Client: The target is a DNA-binding response regulator from Alteromonadales, possibly just one domain of it.

Target sequence: MLKVAIIEDEKPALDKLTSQLEELNLCTLVYTNSRPVASLTELHDLELDVVFVDINLPQINGVAFAKRLIQDGYSGQLIFTTAYSEFAVDAFDMGATDYLLKPYDTERLALALNRVNHKAVGQQKTTQTLTSKFAGKVSMIEVNHIEAIKLEHGQAIAYTPSQSYPLDFALDDLMHMLPNQFVRVHRDSIANTHRIDTLERWVTGGYLITLQNSRIQVISSRNGAKLLKKILNL

Starting minibinder: MSTYNLGAVIQLTDPDGDTISTLVGRDLDDPDPDRYILVQRNESDPDAEYEVVFASTDKKEIAAAIEENRARILQ

Here is the predicted structure of the unmutated complex.
Amino acid sequence: MLKVAIIEDEKPALDKLTSQLEELNLCTLVYTNSRPVASLTELHDLELDVVFVDINLPQINGVAFAKRLIQDGYSGQLIFTTAYSEFAVDAFDMGATDYLLKPYDTERLALALNRVNHKAVGQQKTTQTLTSKFAGKVSMIEVNHIEAIKLEHGQAIAYTPSQSYPLDFALDDLMHMLPNQFVRVHRDSIANTHRIDTLERWVTGGYLITLQNSRIQVISSRNGAKLLKKILNL
Amino acid sequence: MSTYNLGAVIQLTDPDGDTISTLVGRDLDDPDPDRYILVQRNESDPDAEYEVVFASTDKKEIAAAIEENRARILQ
Repeated sequence: MLKVAIIEDEKPALDKLTSQLEELNLCTLVYTNSRPVASLTELHDLELDVVFVDINLPQINGVAFAKRLIQDGYSGQLIFTTAYSEFAVDAFDMGATDYLLKPYDTERLALALNRVNHKAVGQQKTTQTLTSKFAGKVSMIEVNHIEAIKLEHGQAIAYTPSQSYPLDFALDDLMHMLPNQFVRVHRDSIANTHRIDTLERWVTGGYLITLQNSRIQVISSRNGAKLLKKILNL
Repeated sequence: MSTYNLGAVIQLTDPDGDTISTLVGRDLDDPDPDRYILVQRNESDPDAEYEVVFASTDKKEIAAAIEENRARILQ
């Protein structure tokens, strides 16, 4: 079951969220705190899957609290709760899993927890989705399912375990939008470092990269290989 | 073809019982690196597509659009 913490300073809101989480029986509430600065030290000792953060906290904005928590090494997921829509862009920019506008019912909360479970099973650190439109069909691609992106015949192709998706975008632009696990390993290729199966030395001084499930092979440049060694502690 | 980077999700149930998602994101085809989009989808309709309902470089305008869209959905 998911291990959950709640950072919320208003007792009625804390009690409501606690009751809703107990009703769903999808998680274990292991920590609550109304004082965000004090909680920063205590949270890092807990193996948490998700932290619910109210945006309107005393002393510190909930977005600023979440940024500090990530800086301090928190690697789980974030769900913001709020009566206000004005921080939705900031939540998107930091990769929050969900943004719950009050009032929200138990069904809405279940959907948010299901997103956490989906990402955790896929070894995902952030939630982002890309949409591919091709030949009148719209496909929604979870970014963490992408194993590699390659230029083929002048078009970027995203490879997942099940199929490929054409993208009508340059790799440089994709690198500005993709999460940090995606590395530009060659001028024609991007690899998801969480999905690499093997690295083998290549004649050009780079690596031959084989991806876990699609089995797509990508050849890195010499500079791409240096970056991969650093990221993967090779 | 258009490709969107979508994230933070805001969902509501409209008066007909449909689940409506509103998401903040970026259009990867947009040359402006600072422009955010607001997209919407009826999750209860399996044939529905994501539709861009608003775009702006101003975070305050995106927030206002979210509130206007929320009010419209709940109406």

Consultant: Every structure and every effect of a mutation here is inferred by computation rather than measured.

Client: What would you expect from E to D at position 49, A to K at 63 and I to M at 66 in the binder?

Consultant: Expect weaker binding, likely. The binder shifts, and the previously free position 49 meets target I141 and H145, but also the like charge of E142. K63 pairs with target D90, giving up alanine's backbone hydrogen bond to S85, while M66 only grazes S85, where isoleucine packed. That loosening may outweigh the gains.

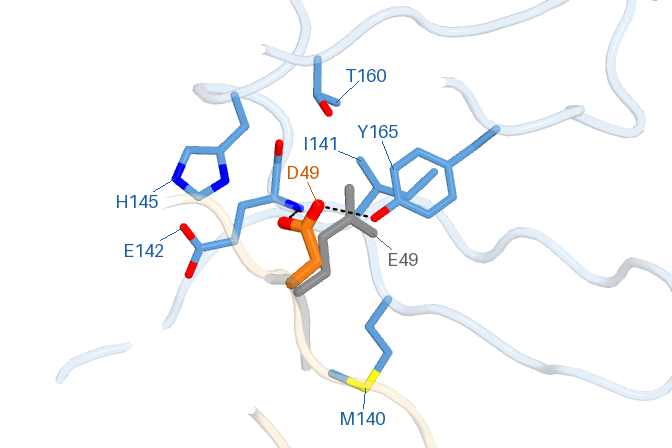
E to D at binder position 49 near target I141, E142 and H145, with the old side chain gray, the new one orange and target residues blue. Only one of the repeated predictions is pictured each time, with dashes for its possible hydrogen bonds; only those that persist from model to model count as bonds in the text.

Client: Do T to W at position 3, K to I at 59 and R to I at 70 sacrifice binding strength?

Consultant: Yes, predicted strength falls sharply, and the design cannot be placed reliably. Binder T3 has no steady contact, but K59 forms salt bridges with target D90 and D93, and R70 rests on target L101. Isoleucine cannot pair with those acids, a plausible but unisolated cause.

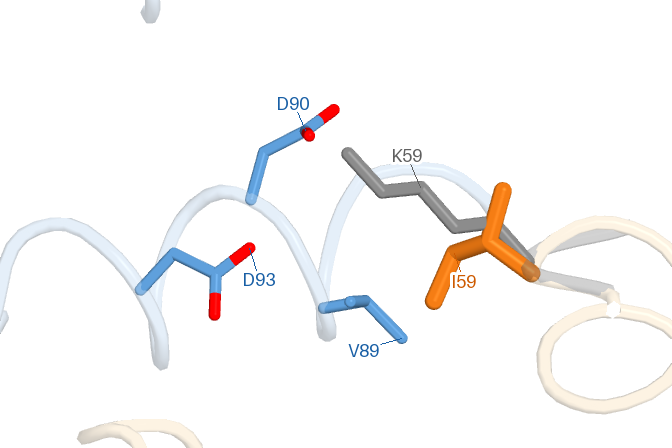
K to I at position 59, beside target V89, D90 and D93.

Client: Are R to M at position 26, D to G at 29 and E to H at 67 deleterious?

Consultant: Yes, they are predicted to be, and the binder's placement becomes uncertain. The mutations replace R26, which lies against target F92, the free loop residue D29, and E67, which hydrogen-bonds to target S85. Which matters most is unclear.

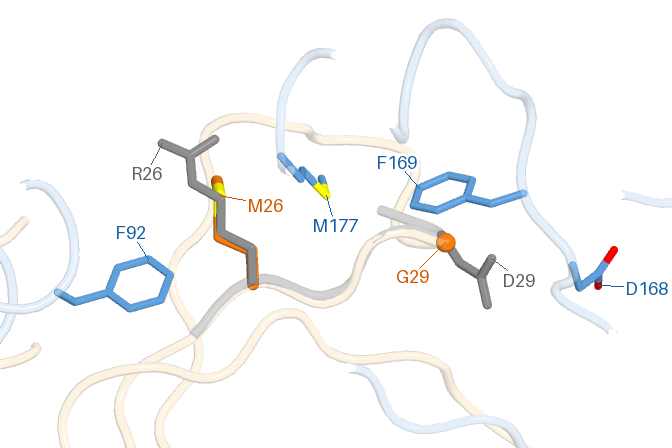
R to M at position 26 and D to G at 29, with target F92, D168 and F169.

Client: Is binding lost with G to L at position 7, A to P at 8 and D to N at 32?

Consultant: No, a large gain is predicted, and this becomes the parent sequence. In the binder's first strand, glycine only brushed target F92, whereas L7 packs against A91, F92 and the stretch from A96 to Y99. Position 8 leaves F92, and its proline meets target D98 and R115 and makes a backbone hydrogen bond with Y99. N32 stays free. Nonpolar burial and backbone pairing probably help, though the credit belongs to the set.

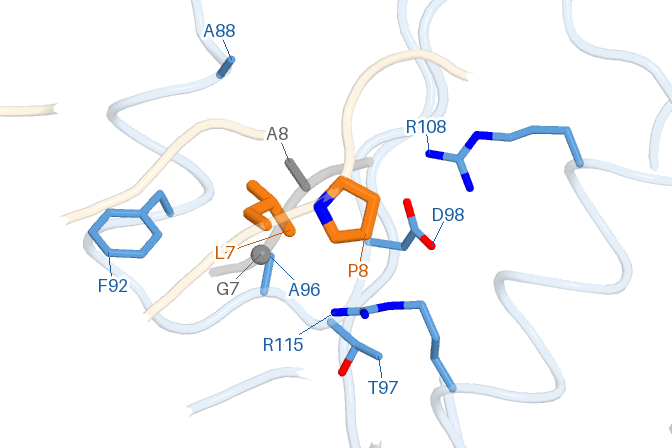
G to L at position 7 and A to P at 8, with target F92, D98 and R115.

Client: What would you expect from L to F at position 7?

Consultant: Expect much weaker binding. Phenylalanine touches the same target residues, but the binder shifts, its P8 loses the backbone bond to target Y99, and its V24 leaves target A88. The rigid ring seems too bulky for a site that suits leucine.

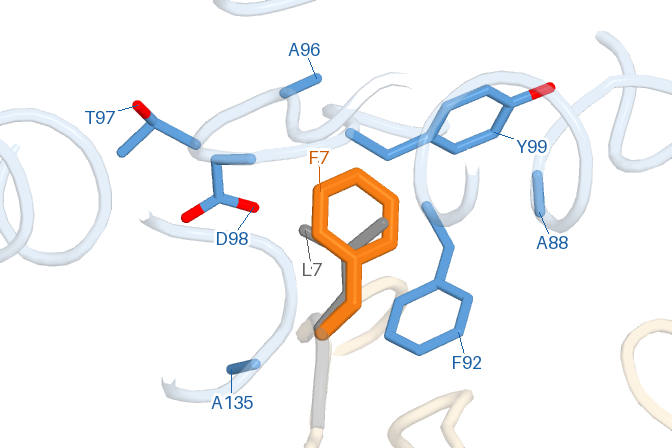
L to F at position 7, among target F92, A96, D98 and Y99.

Client: Do Y to F at position 4, V to A at 53 and E to Y at 67 sacrifice strength?

Consultant: No, predicted strength is about the same, so the parent sequence stays. Binder positions 4 and 53 make no steady contact before or after. Y67 packs on target S85 as glutamate did and hydrogen-bonds to the backbone of A83 and S85, apparently a fair substitute.

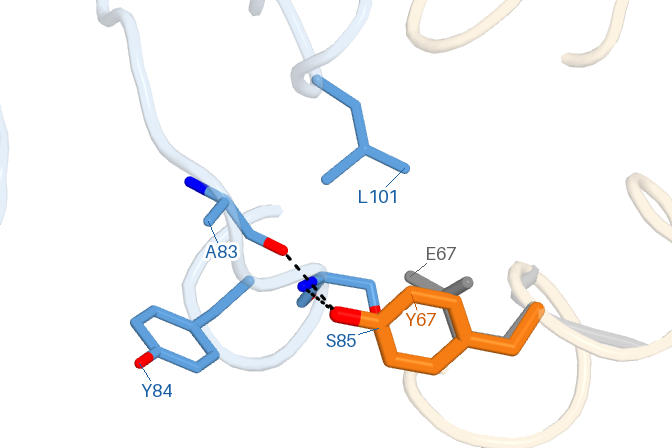
E to Y at position 67, beside target A83 and S85.

Client: Are M to A at position 1, P to Q at 8 and V to P at 52 deleterious?

Consultant: Yes, in the predictions. Binder Q8 hydrogen-bonds to target R115 but loses proline's packing on D98 and backbone bond to Y99. Positions 1 and 52 stay free, although proline could disrupt the binder strand containing 52, so the cause is unsettled.

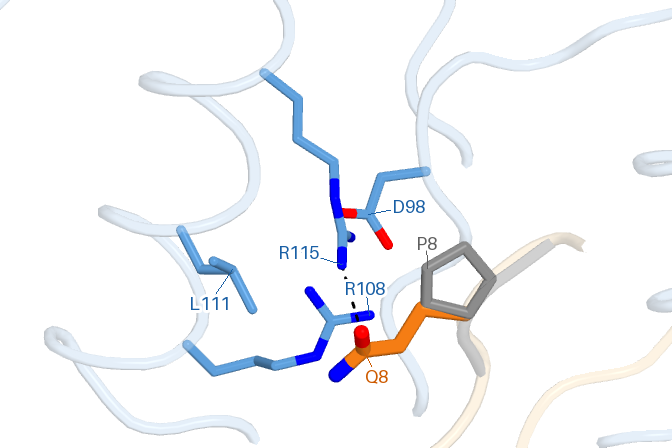
P to Q at position 8, near target D98 and R115.

Client: Is binding lost with R to S at position 35?

Consultant: No, it is predicted to hold about level. The binder shifts, but neither residue at this loop position steadily touches the target.

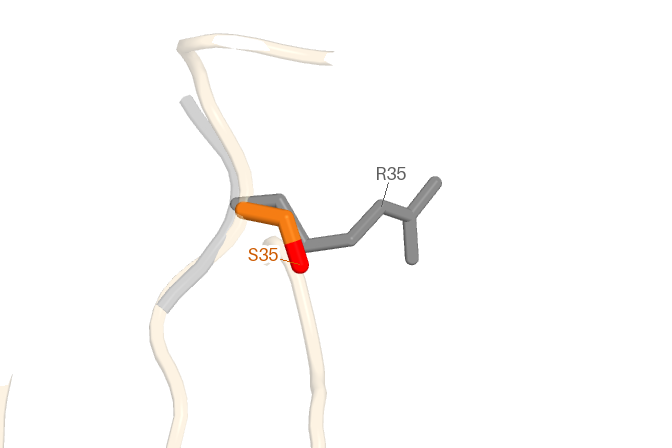
R to S at position 35, with no target residue close enough to draw.

Client: What would you expect from D to Q at position 30?

Consultant: Expect roughly unchanged binding. This binder loop position also lacks a steady partner either way, so removing its charge seems to matter little.

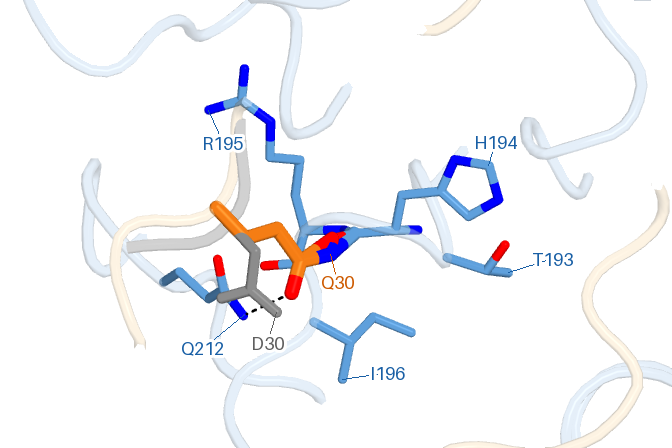
D to Q at position 30, with target H194, R195 and Q212.

Client: Does A to E at position 63 sacrifice strength?

Consultant: Yes, predicted strength drops. In the binder's helix, alanine packs on target E86 and makes a backbone hydrogen bond to S85. Glutamate keeps the packing, loses the bond and brings negative charge near target D90. Repulsion may contribute, but the earlier lysine design lost that bond too, so size may also matter.

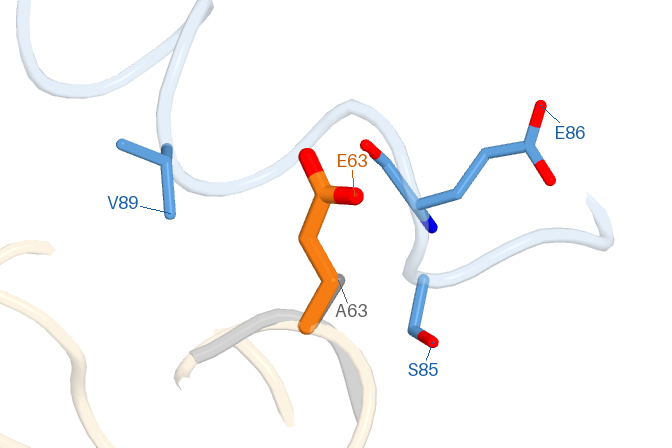
E replacing A at position 63, beside target S85, E86 and V89.

Client: Is I to S at position 10 deleterious?

Consultant: No, it is predicted to be advantageous, and this becomes the parent sequence. Isoleucine packed on target L101, while serine only skims L101 and R108. The binder resettles, its L7 and V9 shedding some packing while its M1 reaches target Q128, V143 and M177. The smaller side chain may permit a better overall fit.

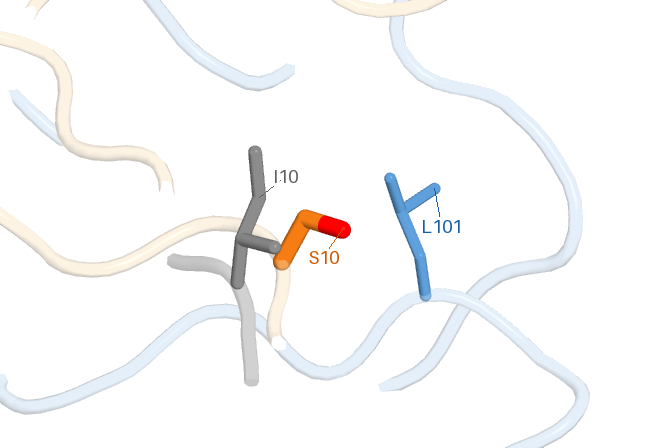
I to S at position 10, next to target L101.

Client: Is binding lost with S to R at position 2, Y to F at 50 and E to D at 67?

Consultant: No, predicted binding is about preserved. Binder position 2 keeps its backbone bonds to target T129. F50 loses tyrosine's hydrogen bond to target K125 but retains backbone pairing with M140 and packing on E142. D67 still hydrogen-bonds to target S85, though without packing. Backbone pairing can survive side-chain changes, which may explain the tolerance.

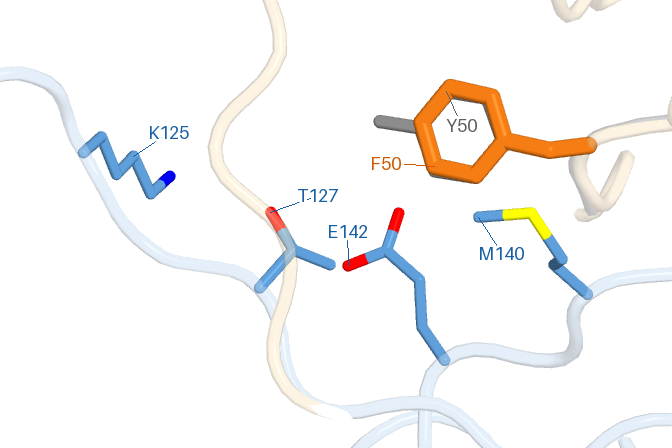
Y to F at position 50, among target K125, M140 and E142.

Client: What would you expect from T to V at position 57?

Consultant: Expect weaker binding, likely. Neither residue steadily contacts the target, so local contacts don't explain it. Elsewhere, binder N5, L6 and Y50 lose hydrogen bonds to target T126 or K125, but similar losses were tolerated in the previous design.

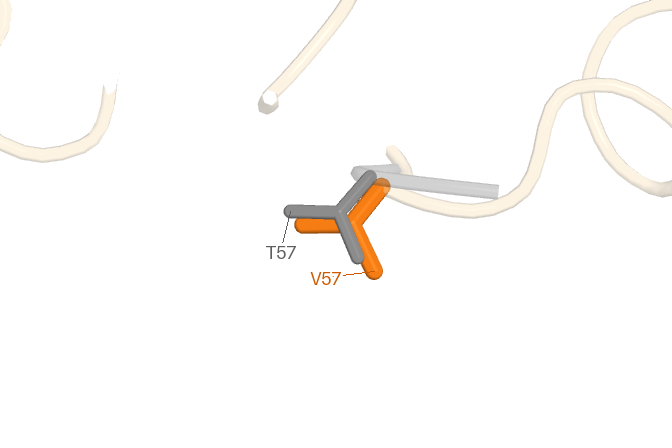
T to V at position 57, with no target residue close enough to draw.

Client: Do P to S at position 8, S to A at 10 and Y to F at 50 sacrifice strength?

Consultant: No, predicted strength is roughly preserved. Binder S8 trades packing on target R115 for a hydrogen bond to R108 and, unlike glutamine earlier, keeps the backbone bond to Y99. A10 only grazes target L101, much like serine, and F50 again loses the K125 bond while holding M140 and E142. The Y99 bond may matter more than proline itself.

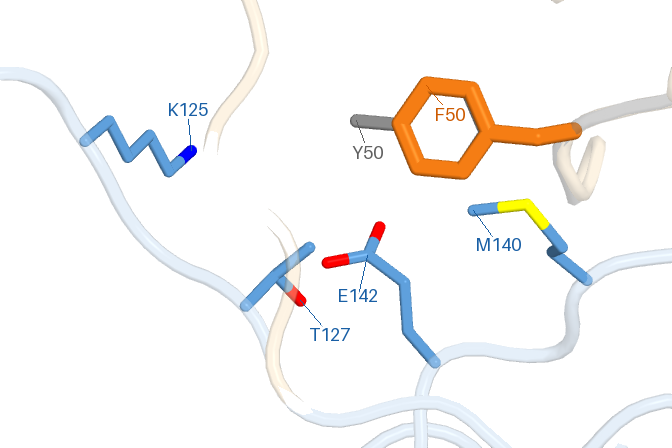
Y to F at position 50, with target K125, T127, M140 and E142.

Client: Is Q to S at position 40 deleterious?

Consultant: No, it is predicted to be neutral. This binder strand position has no steady target contact either way, and the changes elsewhere are small.

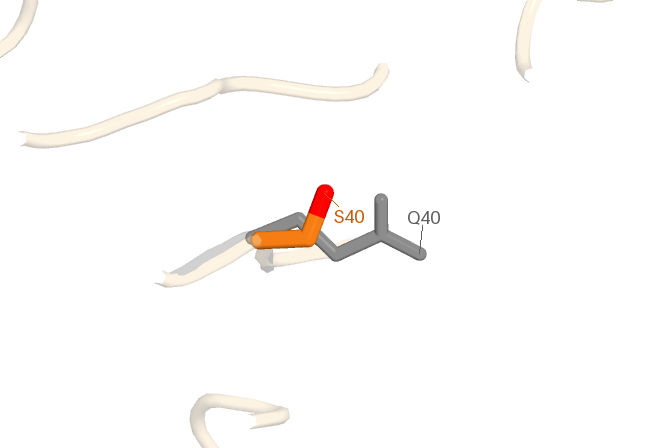
Q to S at position 40, with no target residue close enough to draw.

Client: Is binding lost with Y to E at position 4, Y to H at 50 and K to H at 59?

Consultant: Yes, predicted binding declines. In this parent sequence, Y4 pairs with the backbone of target T127 and packs on M140. E4 loses both, H50 loses all of tyrosine's steady contacts, and binder M1 also comes away. H59 stays on target V89, but its salt bridge to D90 becomes a hydrogen bond. Losing the grip around target M140 is a plausible cause, though no mutation is isolated.

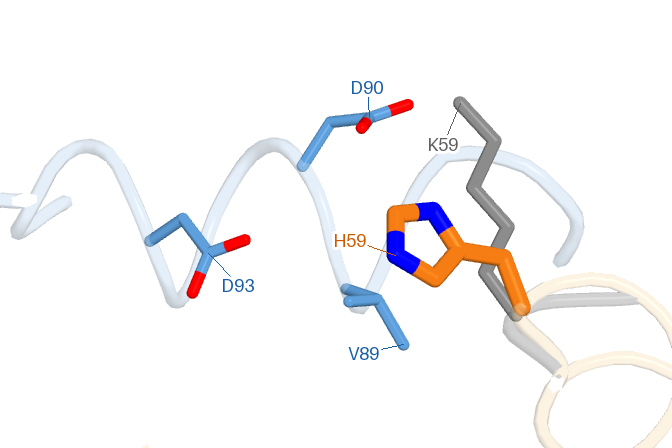
K to H at position 59, beside target V89, D90 and D93.

Client: Which design is best overall?

Consultant: The one carrying G to L at position 7, A to P at 8, I to S at 10 and D to N at 32. It is predicted to bind far better than the start, with a confidently modelled interface.

Final sequence: MSTYNLLPVSQLTDPDGDTISTLVGRDLDDPNPDRYILVQRNESDPDAEYEVVFASTDKKEIAAAIEENRARILQ

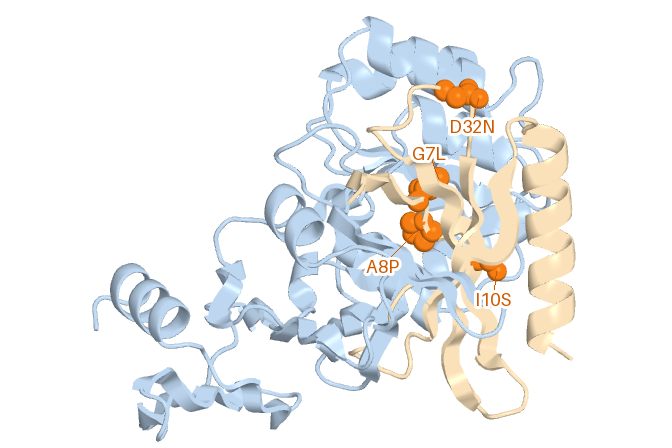
The final complex, with the target pale blue, the binder pale orange and side chains that differ from the start as orange spheres.

Client: So what does this target want from a binder?

Consultant: The predictions favor leucine at binder position 7 against target A91, F92 and D98, a residue at 8 that keeps the backbone bond to target Y99, such as proline or serine, and a small side chain at 10. Binder V24, R26 and Y36 also cover target F92.

Along the binder's helix, they favor keeping lysine at 59 opposite target D90, alanine at 63, and a hydrogen-bonding side chain at 67 for target S85. Binder positions 2, 4 and 6 pair with the target strand from K125 to T129, while 50 and 52 pair with M140 and V138. Aromatic rings appear to suit 4 and 50, with the hydroxyl at 50 dispensable.

They disfavor phenylalanine at 7, glutamate at 63 and valine at 57 and, less certainly because other mutations came along, glutamine at 8, lysine at 63, isoleucine or histidine at 59, glutamate at 4 and histidine at 50.